Engineer: The target is the regulatory protein RecX from Cytophagales, and the site mixes lysine-rich patches with exposed aromatic and polar side chains. How does a helical minibinder complement so varied a surface?

The target sequence is: MAFQYEEHKPKRLDPKVAKLKAADFCAYQERSQQEVRDKLYGYGLHHDEVEEILSDLITDNYINEERFAKAYVGGKFRIKGWGKRKILQGLKQHRISDYCMKKGFMEIDPDDYYATLMRHAEKKLPTIKAENQYTVRGKLTQHLVMKGFEGDLIRDVIEELLNSTAP

The starting binder is: MSRRERRKKRLRRLISEVEEIEDYVWDIYDRITQLLNDMIEIVARSGGDDDSFEIVQILLFIKEIVKIIYDILDFILKIIIEILERLMK

This is the structural model for those sequences.
């Protein structure tokens, strides 16, 4: 242990103060319930107090799981170019419901999704050092799976890319 | 293939490798974070005594450090990619 526990005990905030600070935390940007729960525990609150404050913040619309999911999905797809499987993995870290995950994924235009997958494949293809097309397809697939894309779409993109209508 | 074209191809390959490293780093970060989330939930639900409170604070601190380490690594990898892209000019 690297802290001086014996000299100082962590301070516990009054629950009313903790709620106000948590509300400010939510006002700054969309937060998941998990993020707010961590904050409240860090303020020294007990489980029952944390869950009561969370309920209040949800009722007062400071926390909205659907808004968080939409912001998360849109951000990870637009900024990082992640496929849905990788975005889903991150949403599970935040314990987002299946319903809210579905609503979040509606933020992704299917044409933009396919185009992003194609762009990943086009960028990766010239970096592959291989003597035959079979090995090229395998390395390309592995890369695209790591980006979080679905196998059937990957196959479609690879077929289109390697069987290009250009010469 | 010209020497300039071979150099650019090697640089593109390095960029691709750095991007794959970032993917691995995120996966490790995600797995550690999930473990810490589960541990915090278990201890916090069972607790009300001083030991449980202390353990939760330690776990939250570790989680914060893990997040900081990830952010630093992600930032470094982005800088490396920027450098590699400038070398391709």
């Amino acid at each position: 242990m690297a802290f001086q526990y014996e000299e100082h005990k962590p301070k516990r905030l009054d629950p009313k103060v903790a709620k106000l600070k948590a509300a400010d935390f939510c006002a700054y940007q969309e937060r998941s319930q998990q993020e707010v729960r961590d904050k409240l525990y860090g303020y020294g609150l007990h489980h029952d107090e944390v869950e009561e404050i969370l309920s209040d913040l949800i009722t007062d619309n400071y926390i909205n799981e659907e808004r968080f999911a939409k912001a998360y999905v849109g951000g990870k797809f637009r900024i990082k170019g992640w496929g849905k499987r990788k975005i889903l993995q991150g949403l599970k870290q935040h314990r987002i419901s299946d319903y809210c995950m579905k609503k979040g994924f509606m933020e992704i235009d299917p044409d933009d999704y396919y185009a992003t997958l194609m762009r990943h494949a086009e960028k990766k293809l010239p970096t592959i050092k291989a003597e035959n097309q079979y090995t090229v397809r395998g390395k390309l697939t592995q890369h695209l799976v790591m980006k979080g894309f679905e196998g059937d779409l990957i196959r479609d993109v690879i077929e289109e890319l390697l069987n290009s209508t250009a010469p | 293939m010209s020497r300039r074209e071979r150099r650019k191809k090697r640089l593109r390959r390095l960029i691709s490798e750095v991007e794959e490293i970032e993917d691995y780093v995120w996966d490790i970060y995600d797995r550690i974070t999930q473990l810490l989330n589960d541990m915090i939930e278990i201890v916090a639900r069972s607790g009300g005594d001083d030991d449980s409170f202390e353990i939760v604070q330690i776990l939250l601190f570790i989680k914060e450090i893990v997040k900081i380490i990830y952010d630093i690594l992600d930032f470094i990898l982005k800088i490396i990619i920027e450098i590699l892209e400038r070398l391709m000019k």

Analyst: It has to balance charge pairing, hydrogen bonding and packing. Every structure and outcome here is computed, with nothing measured in a lab. Each design is compared with the template, the best binder so far.

Engineer: Take asparagine in place of Asp30, in the binder's first helix. The aspartate hydrogen-bonds to the target's Gln89 and Gln93.

Analyst: Computed binding stays level, so the template stands. Asn30 keeps the bond to Gln93 and rests against Gln89. These partners are neutral, which probably makes the charge dispensable.

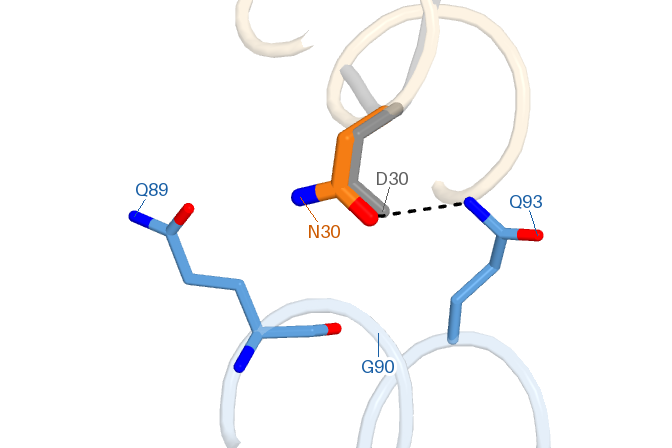
Asparagine in place of Asp30 near the target's Gln89 and Gln93, with the old side chain gray, the new one orange and target residues blue. The close-ups each come from a single predicted structure, whose polar contacts are dashed; the text goes by what most predictions agree on, which may be fewer bonds.

Engineer: What about aspartate in place of Glu20? That first-helix glutamate forms a salt bridge with the target's Lys124 and a hydrogen bond with His143.

Analyst: No real change in affinity is expected, and Glu20 stays. The shorter acid still reaches both partners, so length seems negotiable here.

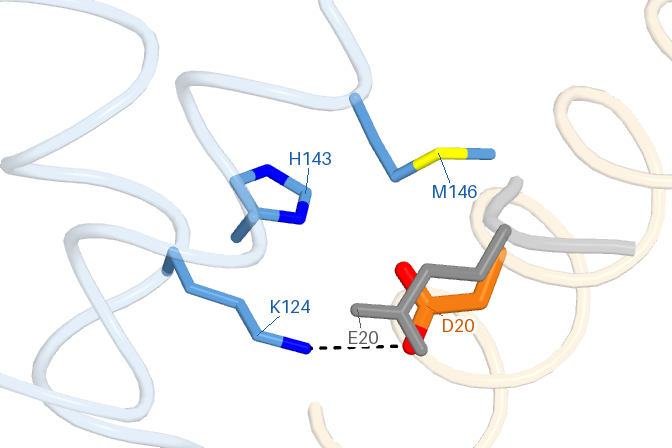
Aspartate in place of Glu20, with the target's Lys124, His143 and Met146.

Engineer: Suppose we combine glutamate in place of Arg45 with tryptophan in place of Gln57. Arg45, in the first helix, lies against the target's His47. Gln57, in the second, touches the target's Pro10 and hydrogen-bonds to the backbone of Tyr41.

Analyst: The pair is predicted to bind about as tightly, and is not kept. Glu45 only grazes His47, while Trp57 gives up the hydrogen bond and settles against the target's Lys9 and Pro10. Gains and losses may cancel.

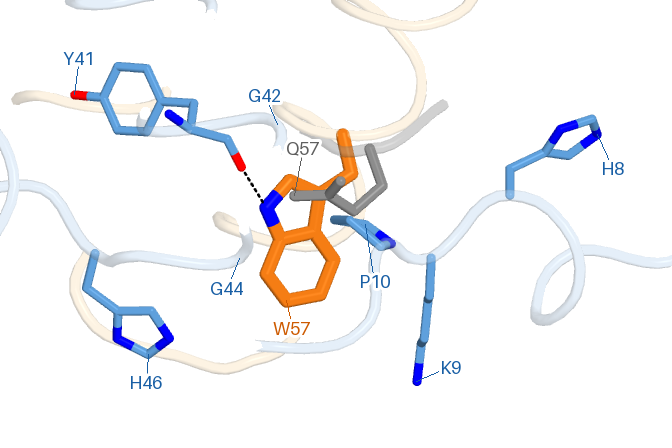
Tryptophan in place of Gln57, with target residues including Lys9, Pro10 and Tyr41.

Engineer: Consider glutamine in place of Glu19 with arginine in place of Glu22. These first-helix acids pair with the target's Lys123 and Lys80, respectively.

Analyst: Computed binding goes down sharply, and the template stands. The binder cannot be placed reliably, so there are no new contacts to read. Removing negative charge and adding positive charge beside lysines is a plausible cause, but neither mutation can be blamed individually.

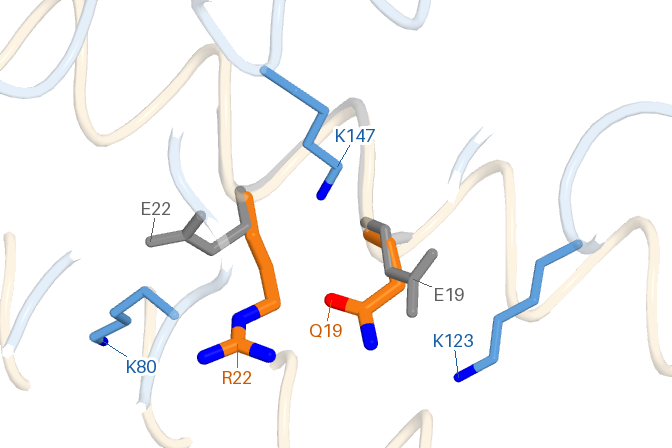
Glutamine in place of Glu19 and arginine in place of Glu22, with the target's Lys80, Lys123 and Lys147.

Engineer: And asparagine in place of Lys63, which forms a salt bridge from the second helix to the target's Asp38?

Analyst: This is a far poorer predicted binder, again without a dependable bound structure, so Lys63 stays. Asparagine is short and neutral and cannot replace the ion pair, which may anchor this helix.

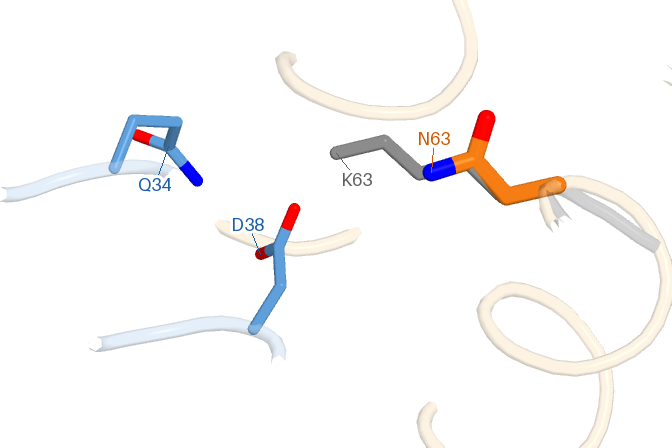
Asparagine in place of Lys63, with the target's Gln34 and Asp38.

Engineer: How about methionine in place of Arg13? That first-helix arginine just brushes the target's Thr127 and Lys129.

Analyst: Predicted affinity holds steady, and we keep the arginine. Met13 fits more closely against both residues, but the binder's Trp26 loses contact with the target's Gln89 and Gly90, perhaps offsetting that.

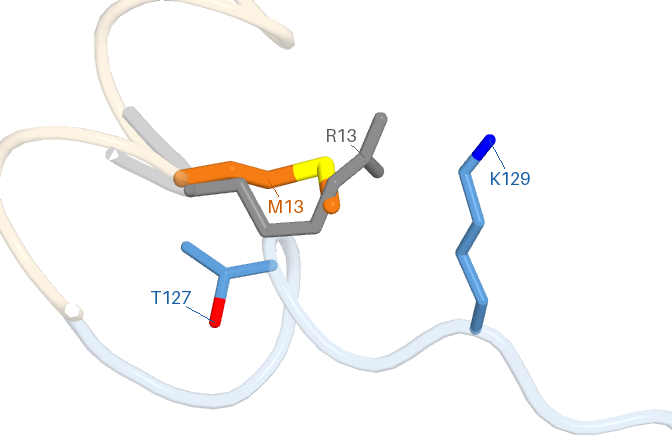
Methionine in place of Arg13, with the target's Thr127 and Lys129.

Engineer: Take valine in place of Arg12 together with tyrosine in place of Phe53. Arg12, in the first helix, skims the target's Thr127, and Phe53, in the second, rests on the target's Gly44.

Analyst: The design is neither a better nor a poorer predicted binder, so neither mutation carries forward. Val12 remains marginal, while Tyr53 keeps Gly44 and adds the target's Pro10. Retaining an aromatic ring probably preserves the fit.

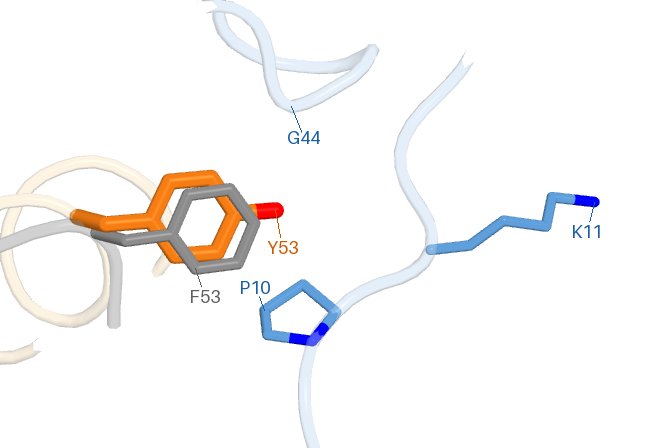
Tyrosine in place of Phe53, with the target's Pro10, Lys11 and Gly44.

Engineer: Now asparagine in place of Asp30 again, with isoleucine in place of Gln34, one helical turn along. Asp30 bonds to the target's Gln89 and Gln93, and Gln34 leans on Gln93.

Analyst: Together they are predicted to bind more tightly, and this becomes the template. Asn30 hydrogen-bonds to Gln93 and the backbone of Gln89, while Ile34 covers the target's Lys92 and Gln93. Nearby, the binder's Asn37 gains a backbone hydrogen bond to the target's Arg95, though the binder's Asp74 loses its salt bridge to Lys80.

Asn30 alone makes no predicted difference, so isoleucine seems to matter, by itself or in partnership. Lysine and glutamine have nonpolar stems that a branched hydrocarbon can cover.

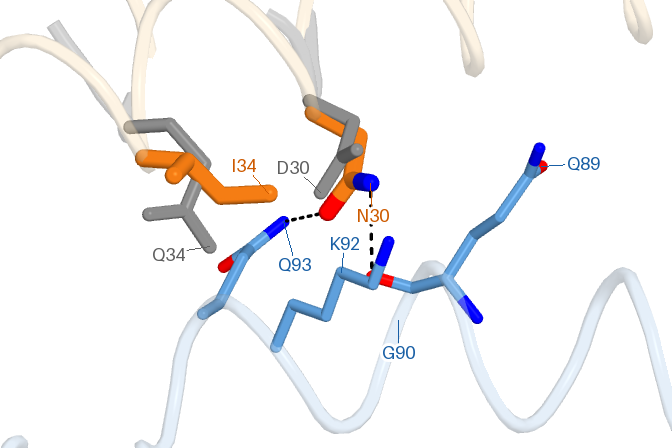
Asparagine in place of Asp30 and isoleucine in place of Gln34, with the target's Gln89, Gly90, Lys92 and Gln93.

Engineer: What does aspartate in place of Glu54 do? This second-helix residue has no lasting contact with the target.

Analyst: Computed binding is essentially unchanged, as is the template. Asp54 finds no stable partner either, and the charge is the same, so there is presumably little for the target to sense.

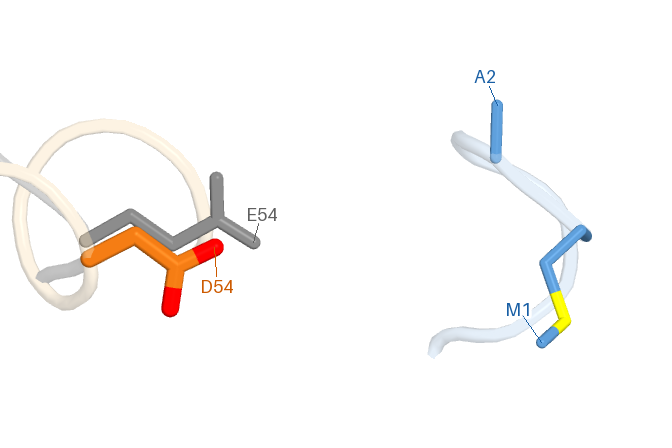
Aspartate in place of Glu54, with the target's Met1 and Ala2.

Engineer: And serine in place of Ile58, where the second helix meets the target's Phe3?

Analyst: That is expected to leave affinity much the same, and Ile58 stays. Serine loses the contact, suggesting that this packing near the target's N-terminus contributes little.

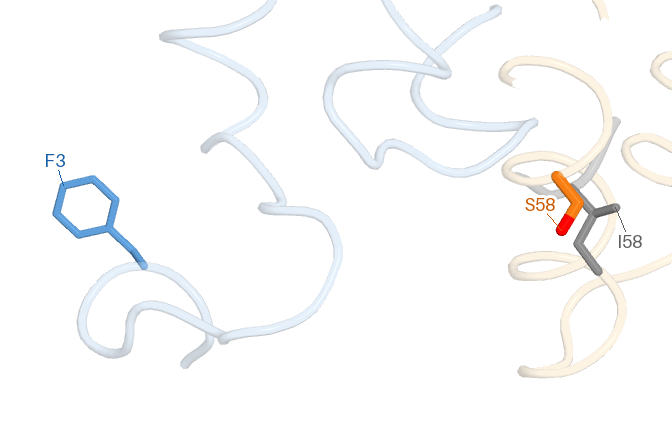
Serine in place of Ile58, with the target's Phe3.

Engineer: Suppose we pair asparagine in place of Ser16 with aspartate in place of Glu20. The first-helix serine hydrogen-bonds to the target's Lys124 and touches Thr127, while Glu20 engages Lys124 and His143.

Analyst: The combination is predicted to destabilize the complex and is dropped. Asp20 keeps both partners, but Asn16 retains only Thr127. Since Asp20 alone is neutral on the earlier template, the lost serine bond is the likelier cause, although the mutations could act together.

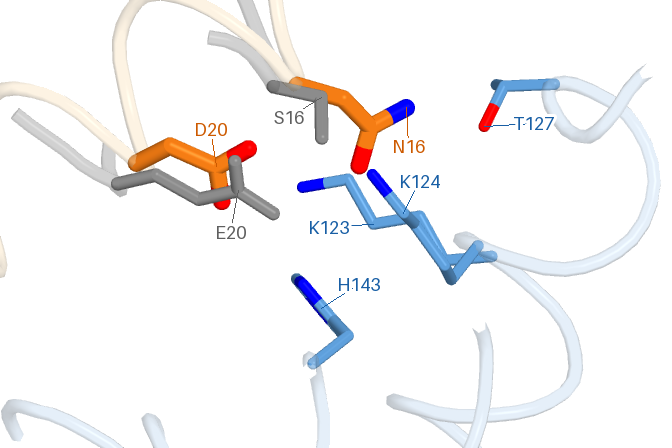
Asparagine in place of Ser16 and aspartate in place of Glu20, with the target's Lys123, Lys124, Thr127 and His143.

Engineer: What about tyrosine in place of Asp27, in the first helix? The aspartate bonds to the target's Gln89 in the starting binder, but has no steady partner in the current template.

Analyst: Computed binding goes up, and Tyr27 joins the template. It lies against the target's Lys86 and Met146 and hydrogen-bonds to the Met146 backbone. The binder's Asp23 shifts its packing from Met146 to the target's Lys147. Tyrosine probably suits this spot because its ring covers nonpolar surface while its hydroxyl can reach a polar partner.

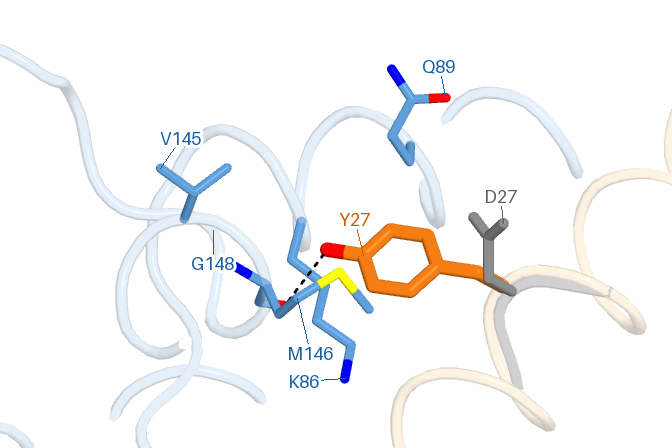
Tyrosine in place of Asp27, with target residues including Lys86, Gln89 and Met146.

Engineer: Next door, consider phenylalanine in place of Trp26, which spans the target's Trp82, Lys86, Gln89 and Gly90.

Analyst: The predicted stability of the complex hardly moves, so Trp26 remains. The smaller ring keeps only Trp82 and Lys86. However, the binder's Tyr27 now touches the target's Gln89, and its Tyr29 reaches Gln93, so neighbours may compensate.

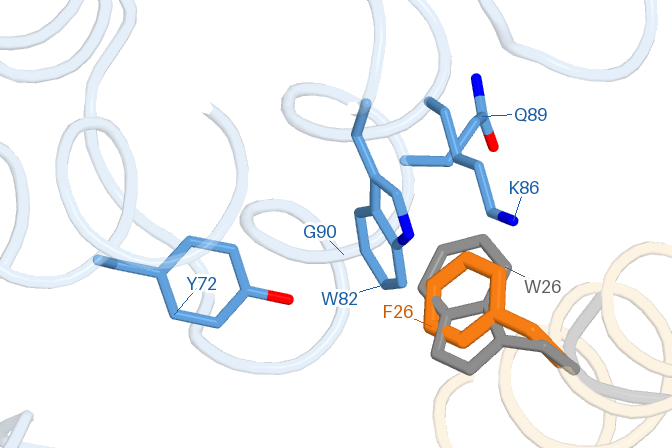
Phenylalanine in place of Trp26, with target residues including Trp82, Lys86, Gln89 and Gly90.

Engineer: How does isoleucine in place of Val56 fare? The valine sits in the second helix against the target's Tyr41.

Analyst: It is an equivalent predicted binder and is not adopted. Ile56 meets the same ring, and the extra carbon apparently adds little.

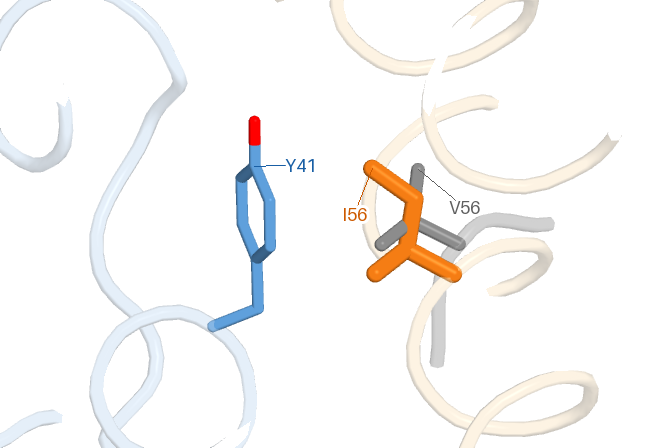
Isoleucine in place of Val56, with the target's Tyr41.

Engineer: And aspartate in place of Glu41, the first-helix acid that forms a salt bridge with the target's Arg95?

Analyst: Expected affinity is about the same, and the template stands. Asp41 still touches Arg95 but loses the salt bridge. The binder's Asp38 also pairs with that arginine in the template, which may cushion the loss.

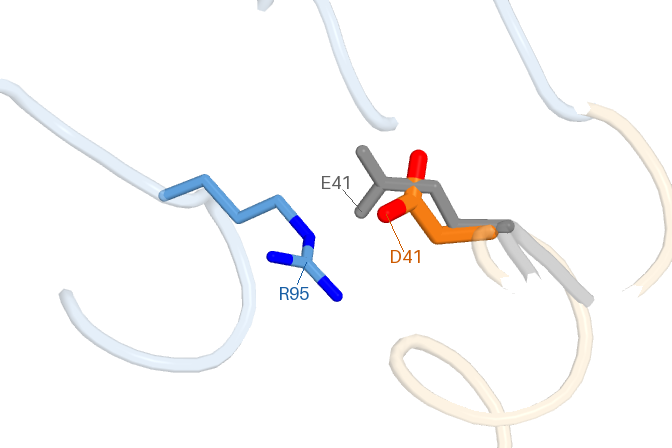
Aspartate in place of Glu41, with the target's Arg95.

Engineer: Which design comes out best overall?

Analyst: The one carrying Tyr27, Asn30 and Ile34. It is predicted to bind far more tightly than the starting binder, with a confidently modelled interface.

Its sequence is: MSRRERRKKRLRRLISEVEEIEDYVWYIYNRITILLNDMIEIVARSGGDDDSFEIVQILLFIKEIVKIIYDILDFILKIIIEILERLMK

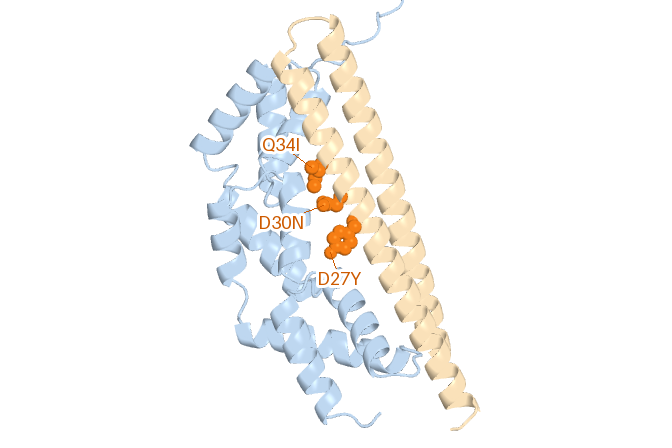
The final complex, with the target pale blue, the binder pale orange and side chains that differ from the start as orange spheres.

Engineer: So what does this target want from a binder?

Analyst: The predictions favor a first helix that presents acids to the target's basic residues. The binder's Glu19, Glu20 and Asp23 face the lysine-rich patch, with Ser16 hydrogen-bonding beside them, while its Asp38 and Glu41 meet the target's Arg95. Between these groups, the binder is best served by an aromatic at 26, tyrosine at 27, a hydrogen-bonding side chain at 30 and a branched hydrophobe at 34.

On the second helix, the models favor Lys63 opposite the target's Asp38, with the binder's Val56 and Leu60 against the target's Tyr41. Binder positions 13, 54 and 58 look forgiving. The predictions argue against neutralizing Glu19 while reversing the charge of Glu22, against combining asparagine at 16 with aspartate at 20, and against giving up the salt bridge from Lys63.